The most distinctive feature of this site is a tryptophan on a β-strand, a broad aromatic surface with glycine-containing loops on one side and a band of arginines on the other. The target is AclJ, a protein from the Terrabacteria group, and the binder is a 68-residue minibinder built from helices.

Target, AclJ: MDEAVRRALAIDKSSPARDRTVDITTIGRRSGRPRRIEIWFYRADGKVYLSSMPAKRGWYANLKANPAFTFHLKNGVVADLPATAVPVTDEAERRRVFAHFVDDLNQPGNPGRIAQPTHVEDWVAGSPLMEISFDE
Starting binder: GLDFFEYLLSLQPGYLFEIFVRAYRRMGRAGFKRMMRAQAEKYKAENPLLAIEISQALEDVLQRMEDD

In silico complex, binder last:
Amino acid sequence: MDEAVRRALAIDKSSPARDRTVDITTIGRRSGRPRRIEIWFYRADGKVYLSSMPAKRGWYANLKANPAFTFHLKNGVVADLPATAVPVTDEAERRRVFAHFVDDLNQPGNPGRIAQPTHVEDWVAGSPLMEISFDE
Amino acid sequence: GLDFFEYLLSLQPGYLFEIFVRAYRRMGRAGFKRMMRAQAEKYKAENPLLAIEISQALEDVLQRMEDD
Repeated sequence: MDEAVRRALAIDKSSPARDRTVDITTIGRRSGRPRRIEIWFYRADGKVYLSSMPAKRGWYANLKANPAFTFHLKNGVVADLPATAVPVTDEAERRRVFAHFVDDLNQPGNPGRIAQPTHVEDWVAGSPLMEISFDE
Repeated sequence: GLDFFEYLLSLQPGYLFEIFVRAYRRMGRAGFKRMMRAQAEKYKAENPLLAIEISQALEDVLQRMEDD
């Protein structure tokens, strides 16, 4: 993996919204066509994740049906990364991981500029969670 | 404070999705896309995560309706 790419993926609590923002291209579950969307990615325990606030998401359904996708860095570093998504389904693991995201989003710096706080219980109950591995 | 779109996004996800599908059917594809993109752009500077959520809600509806 390119060093610049590795650094771009190594976001932390000081990272602004722009550095958290990527695109993904998934294969439409029914259409079979590529669908490119904008999304934030997250980190916990040195791993990369895709998630959102509680909602049912088309991209999540697409990745469950076809876990191979492209992760697009577009802000500063520009790279199209072949990737594979694995759903995180175990409740205890989901809670542990979401605790990191919630802690990050609730920081005083408020990188999402959300109405803090967001709550781990809401994320556990309703948020999609995919662990991402890069094929390179 | 919450404005109207923030209020809508606070509703239960299934109910909110149904509201947007009805909006799509009433406005048509082009009109719905323009409205949702305008909302996402409105929040981009002031609430970047909300802007992402609005864009994803748009894509969820487009995916559902294009799959038909």

That tryptophan is W40. In the starting design, helix 4 of the binder lies across it. The N-terminal end of the helix, with P48, L49 and I52, covers W40 and the loop around G112. The C-terminal end carries E59, Q63 and E66 to R35, while E53, Q56 and D60 reach R57 in between. Every structure and every verdict below is computed: a prediction model's judgement of the interface, not a laboratory measurement, sets each outcome. Each variant is compared with the parent sequence, the best design so far. An edit that beats the parent is carried forward, and any other is dropped.

The first variant is I52Y. I52 sits in helix 4 of the binder, where it packs against E38, I39 and W40 on neighboring strand positions of the target. The variant is less likely to bind, by the model, so the parent sequence keeps its isoleucine. Y52 still packs on E38 and W40 but loses I39. A likely reason is size: the larger, partly polar tyrosine seems to fit this hydrophobic patch less well than the compact isoleucine.

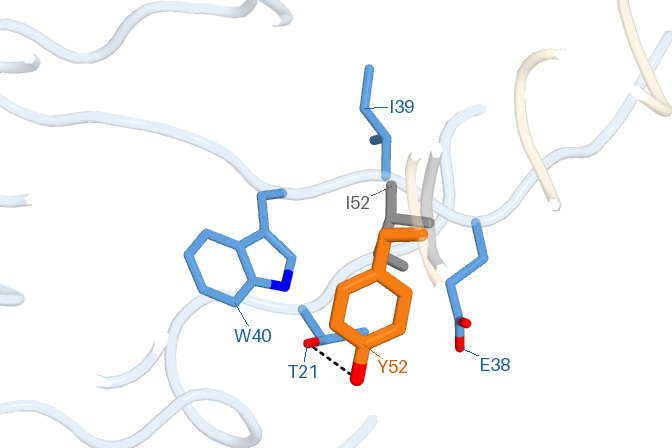
I52Y, with the old side chain in gray, the new one in orange and the target's T21, E38, I39 and W40 in blue. Dashes in these pictures mark polar contacts in a single prediction; only those that persist from model to model count as bonds in the text.

The next variant, I52V, trims the same side chain instead of enlarging it. The starting point is again I52 against E38, I39 and W40. Predicted affinity is essentially unchanged, and the parent sequence stands. V52 keeps all three contacts, which fits the idea that a small, branched hydrophobic residue is enough here. Elsewhere, Q63 of the binder loses its H-bond to the backbone of the target's G58, with no visible cost.

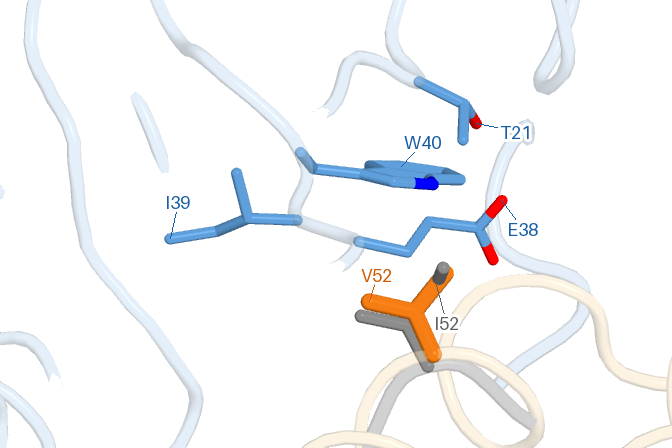
I52V, shown with T21, E38, I39 and W40 of the target.

Q63I moves toward the other end of helix 4. In the parent sequence, Q63 is a busy polar residue: it H-bonds to the side chains of R35 and N62 and to the backbone of G58, and it packs on R35 and G58. The edit is expected to hurt binding, and it is not kept. I63 still packs on R35 and G58, but all the H-bonds are gone. Isoleucine has no polar group in its side chain, so it probably leaves the target's polar groups without their partner.

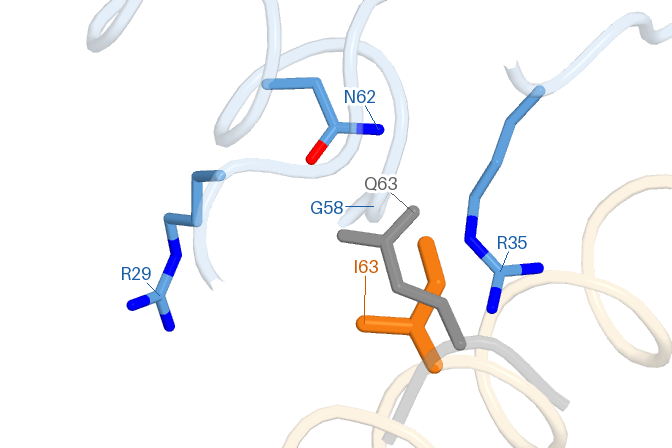
Q63I, shown with R29, R35, G58 and N62 of the target.

E53Y is an edit in the middle of the interface. E53 of the binder packs on M53 of the target, H-bonds to that residue's backbone and forms a salt bridge with R57. (The shared number is a coincidence.) With tyrosine, the design is expected to be a weaker binder, and the parent sequence remains as it was. Y53 has only a slight contact with R57 and none with M53. Nearby, P48 loses its packing on G112, and L49 loses both its packing on L105 and its backbone H-bond with G112. The loss of the negative charge facing R57 may contribute, as may the bulk of the new ring.

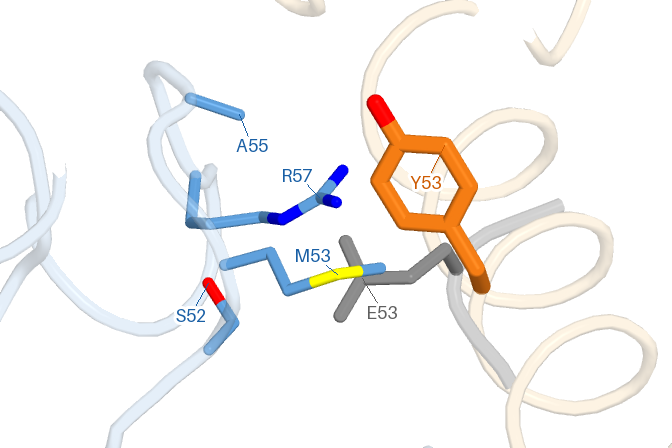
E53Y, shown with S52, M53, A55 and R57 of the target.

L62I tests a residue at the margin. L62, in helix 4, makes only a light contact with R35 of the target. By the model, the variant is about as likely to bind as its parent, and the edit is not carried forward. I62 touches R35 just as lightly. E59 loses its salt bridge with R35 and Q63 loses its H-bond to the backbone of G58, yet the prediction does not move. Leucine and isoleucine are alike in size and polarity, which probably explains the even result.

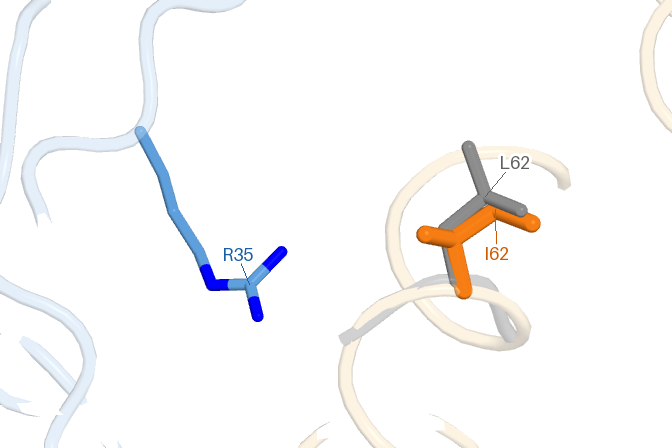
L62I, shown with R35 of the target.

E53P returns to position 53, where the parent's glutamate holds M53 and R57. This edit is expected to hurt badly, and the parent sequence keeps E53. P53 retains only a faint contact with R57, so the H-bond, the packing on M53 and the salt bridge all disappear. Proline also fits poorly inside a helix, because its backbone nitrogen has no hydrogen to give to the helix's own H-bonds. Disturbance of helix 4, on top of the lost contacts, is a reasonable inference for so large a drop.

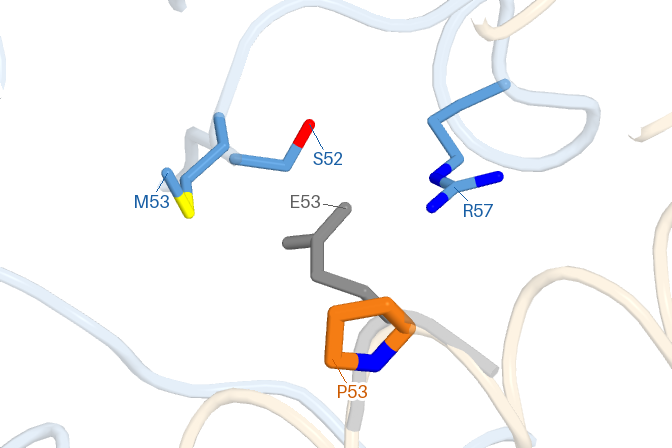
E53P, shown with S52, M53 and R57 of the target.

L49H changes a residue at the heart of the hydrophobic contact. L49, near the start of helix 4, packs on W40, L105, G112 and I114 of the target, and its backbone H-bonds with the backbone of G112. The variant comes out level with the parent sequence in predicted affinity, so leucine stays. H49 gives up L105 but gains packing on M53 and an H-bond to Y42, and it keeps the backbone H-bond. Q56 loses its H-bond to the backbone of E38. Histidine is both aromatic and polar, so its new contacts may roughly repay what is lost.

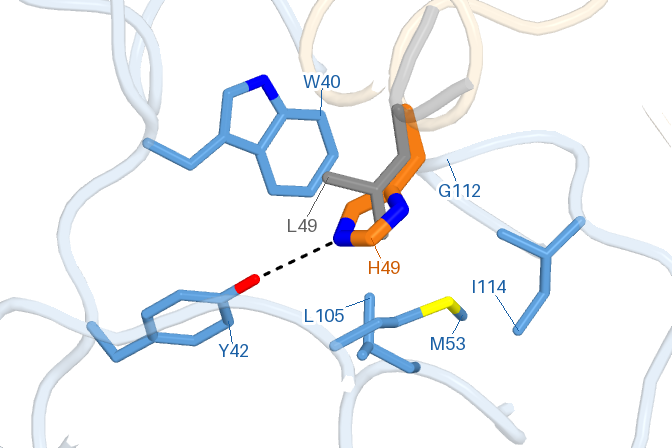
L49H, shown with W40, Y42, M53, L105, G112 and I114 of the target.

E46V alters the end of helix 3, at the rim of the interface. E46 only grazes R113 of the target. The model sees no real difference between this variant and the parent sequence, and the edit is dropped. V46 grazes R113 in the same way, and Q63 again loses its H-bond to the backbone of G58. A side chain with so little contact probably has little to lose, even when its charge is removed.

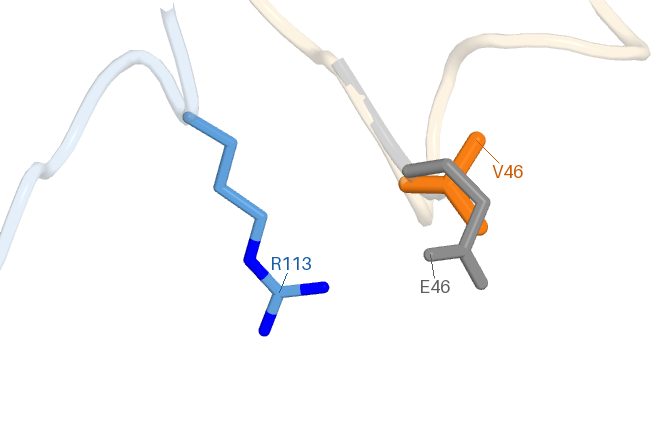
E46V, shown with R113 of the target.

N47V changes the loop residue just before helix 4. N47 H-bonds to the backbone of R113 in the target. Binding is predicted to be neither helped nor hurt, and the parent sequence keeps asparagine. V47 loses the H-bond but packs on R113 instead. One modest contact replaces another, which may be why the result is flat.

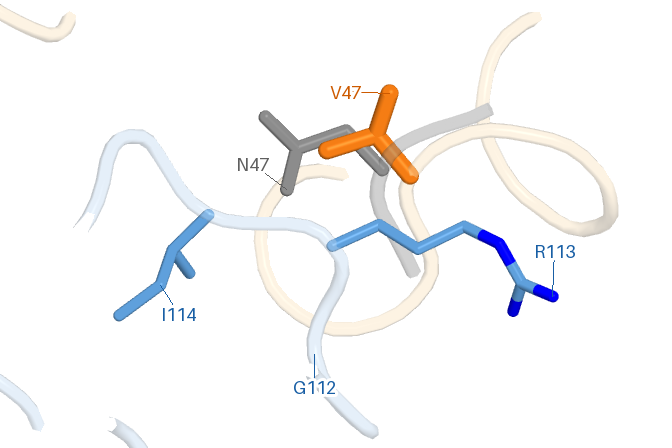
N47V, shown with G112, R113 and I114 of the target.

E46D shortens the acidic side chain at position 46, which barely reaches R113. The variant is expected to bind about as well as the parent sequence, which does not change. D46 makes the same faint contact. The charge is the same and the contact is slight in both cases, so a flat result is unsurprising.

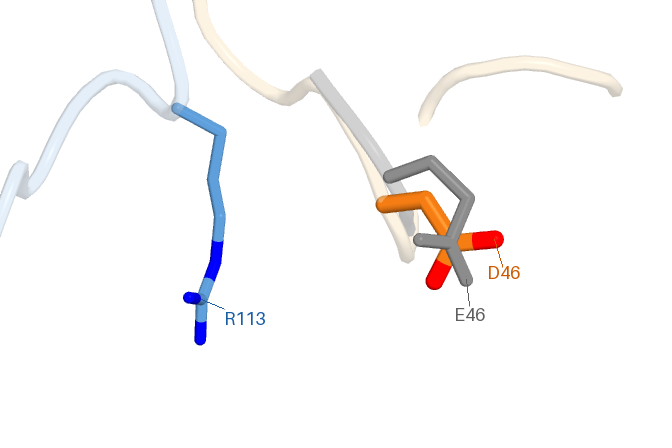
E46D, shown with R113 of the target.

N47R puts a long, positively charged side chain where N47 H-bonds to the backbone of R113. This variant is more likely to bind, by the model, and R47 becomes part of the parent sequence. The contacts do not explain why. R47 only brushes G112 and R113, the old H-bond is gone, and Q63 loses its H-bond to the backbone of G58. With another arginine so close, like charges might even be expected to count against it. The gain is best taken as a prediction without a clear cause.

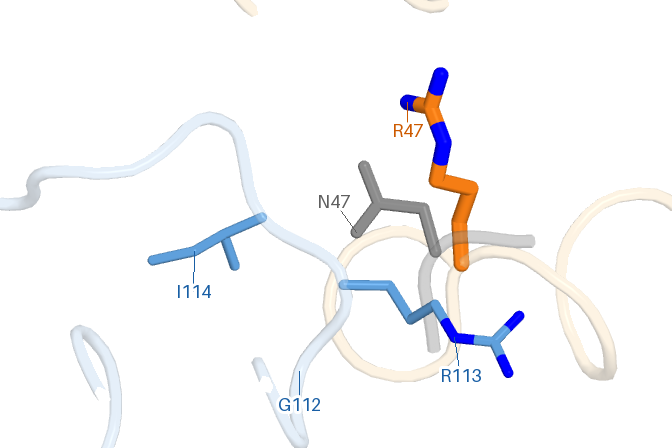
N47R, shown with G112, R113 and I114 of the target.

E46R reverses the charge next door to the new R47. In this parent sequence, E46 forms a salt bridge with R113 of the target. Predicted affinity holds steady all the same, and the edit is not adopted. R46 touches R113 only lightly, the salt bridge is lost, and P48 loses its packing on W40. The salt bridge at this rim position appears to be worth little by the model's reckoning.

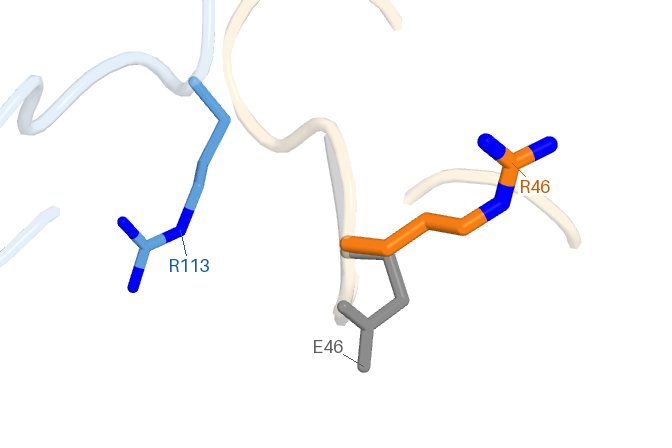
E46R, made in the parent that carries R47, shown with R113 of the target.

Q63S keeps a polar group at position 63 but shortens the side chain. In the current parent, Q63 H-bonds to R35 and N62 and packs on R35 and G58. Serine makes the design less likely to bind, by the model, and glutamine is retained. S63 barely reaches R35. Q56 gains packing on I37 and D67 gains a salt bridge with R30, but L49 loses its packing on L105. Serine is polar but probably too short to do glutamine's work. Since the longer but nonpolar isoleucine also fares worse here, both length and polarity seem to matter.

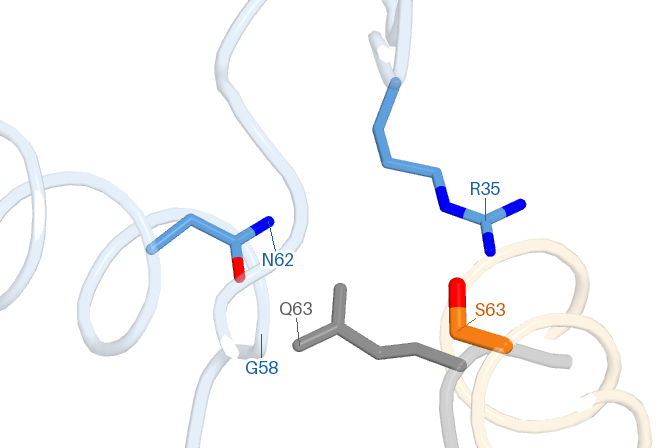
Q63S, shown with R35, G58 and N62 of the target.

P48N edits the first residue of helix 4. P48 packs on A17, W40, G112 and R113 of the target, a wide set of contacts for a small side chain. The variant is expected to be a much weaker binder, and the parent sequence keeps proline. N48 packs on R113 alone. The effects spread: P13 loses A55, and Q56 loses both its H-bond and its packing with R57, while L49 gains packing on M53 and E53 gains contacts with S52 and the backbone of M53. Swapping a nonpolar side chain for a polar one on a largely nonpolar surface is a likely part of the cause.

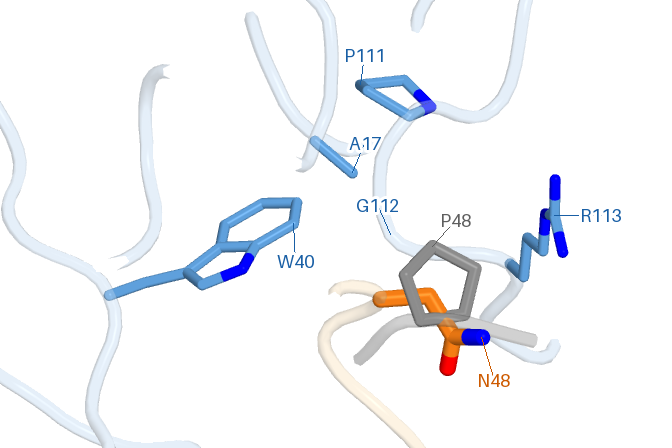
P48N, shown with A17, W40, P111, G112 and R113 of the target.

E53L revisits position 53. In the current parent, E53 packs on M53 of the target and its salt bridge with R57 is no longer present. Leucine is expected to help, and L53 joins R47 in the parent sequence. L53 still packs on M53, and helix 1 of the binder comes into play: D3 packs on A115, E6 H-bonds to the backbone of A115, and S10 packs on M53. P48 loses W40. Leucine's nonpolar side chain probably suits methionine better than a charged one does, though the added helix 1 contacts may matter as well.

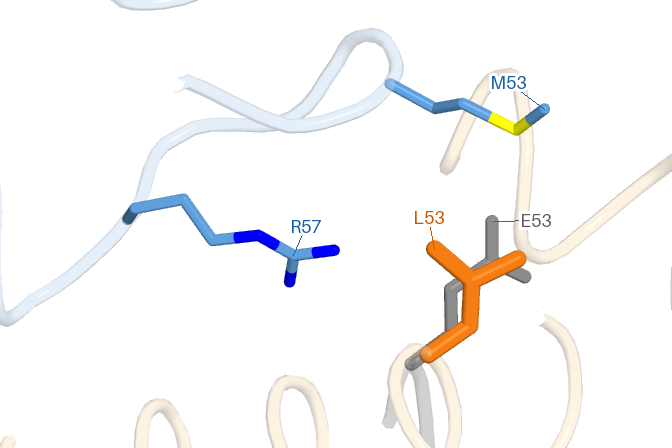
E53L, shown with M53 and R57 of the target.

K44R exchanges one positive charge for another in helix 3. K44 makes only a slight contact with E38 of the target. The prediction stays where it was, and so does the parent sequence. R44 forms a salt bridge with E38, a sensible pairing of charges that nevertheless brings no predicted gain. Contacts at the edge of an interface may add little.

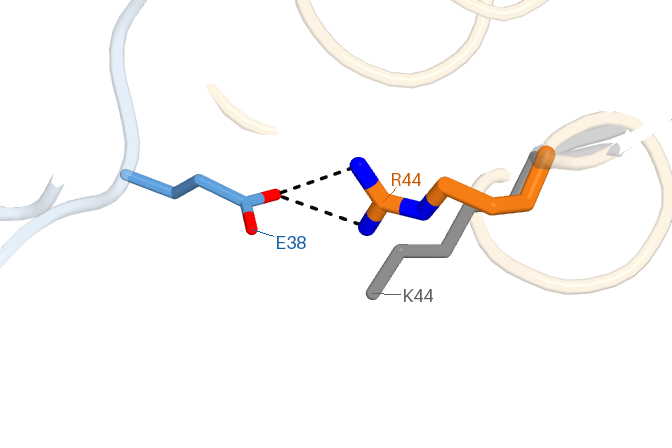
K44R, shown with E38 of the target.

L62E places an acid where L62 lightly touches R35. Despite the attractive opposite charge, the variant is expected to be a weaker binder, and leucine stays. E62 touches R35 no more than leucine does. P13 gains P54, R47 gains R113 and Q56 gains I37, but D3 loses A115, S10 loses M53 and L11 loses D122. Together with the flat result for isoleucine, this suggests that position 62 prefers a hydrophobic residue, although its own contacts do not show why.

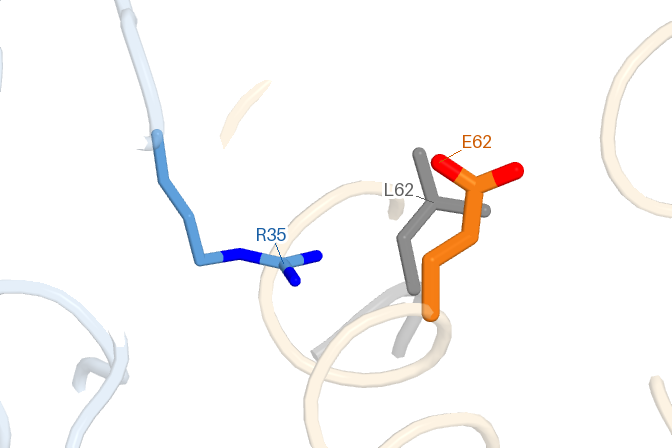
L62E, shown with R35 of the target.

E46R is tried again, now in a parent sequence that carries both R47 and L53. Here E46 has only a light contact with R113. This time the edit is expected to hurt, and E46 is kept. R46 touches R113 as lightly as before, and the one listed loss is the packing of L11 on D122. Like charges near R113 could play a part, but the same edit is neutral in the earlier parent, so the effect depends on context and its cause stays open.

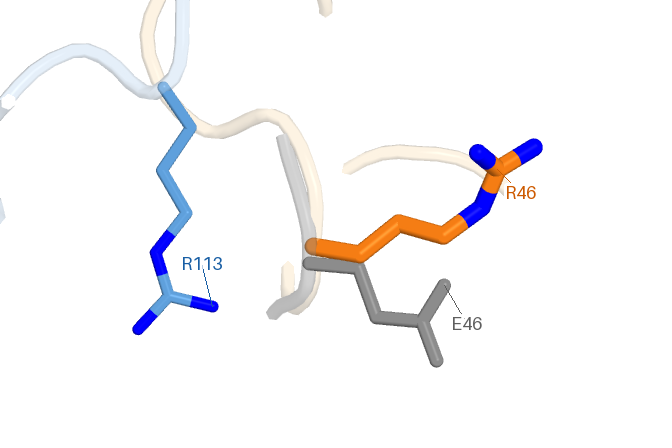
E46R, made in the parent that carries R47 and L53, shown with R113 of the target.

The best design overall is therefore the starting binder with N47R/E53L, predicted to bind better than the start.

Final binder: GLDFFEYLLSLQPGYLFEIFVRAYRRMGRAGFKRMMRAQAEKYKAERPLLAILISQALEDVLQRMEDD

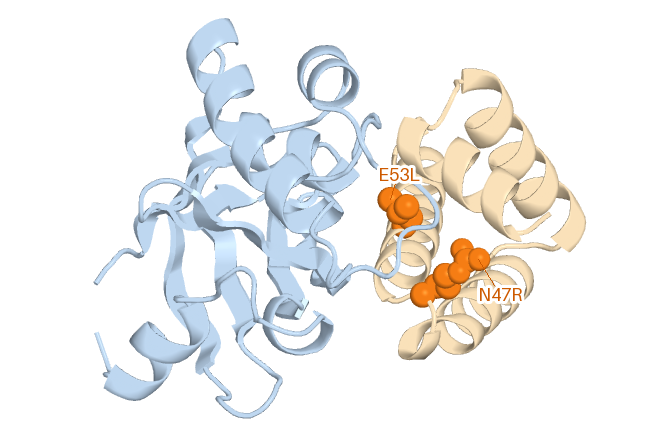
The whole final complex, with the target in pale blue, the binder in pale orange and the side chains that differ from the start as orange spheres.

What this target wants, as far as the predictions go, is a helix with a hydrophobic start and a polar far end. Around W40 and the G112 loop, they favor proline at 48 and a compact branched residue, isoleucine or valine, at 52; asparagine at 48 and tyrosine at 52 are best avoided. Position 49 accepts leucine or histidine, each with its own contacts. Facing M53, leucine at 53 is favored over glutamate in the parent that has R47, while tyrosine and proline are disfavored in the starting design. Near R35 and N62, position 63 calls for glutamine, since isoleucine lacks the polarity and serine the length. Its H-bond to the backbone of G58 looks dispensable, however, because several variants lose it without a predicted penalty.

At the rim, arginine at 47 is favored for reasons the contacts leave unclear. Position 46 tolerates several side chains, but arginine there is a risk once R47 and L53 are both present. Position 62 should stay hydrophobic, and an extra salt bridge from position 44 earns nothing. The acids E59, D60 and E66 sit among the target's arginines R33, R35 and R57, a sensible match of charge, but no edit tests them, so their importance remains an inference.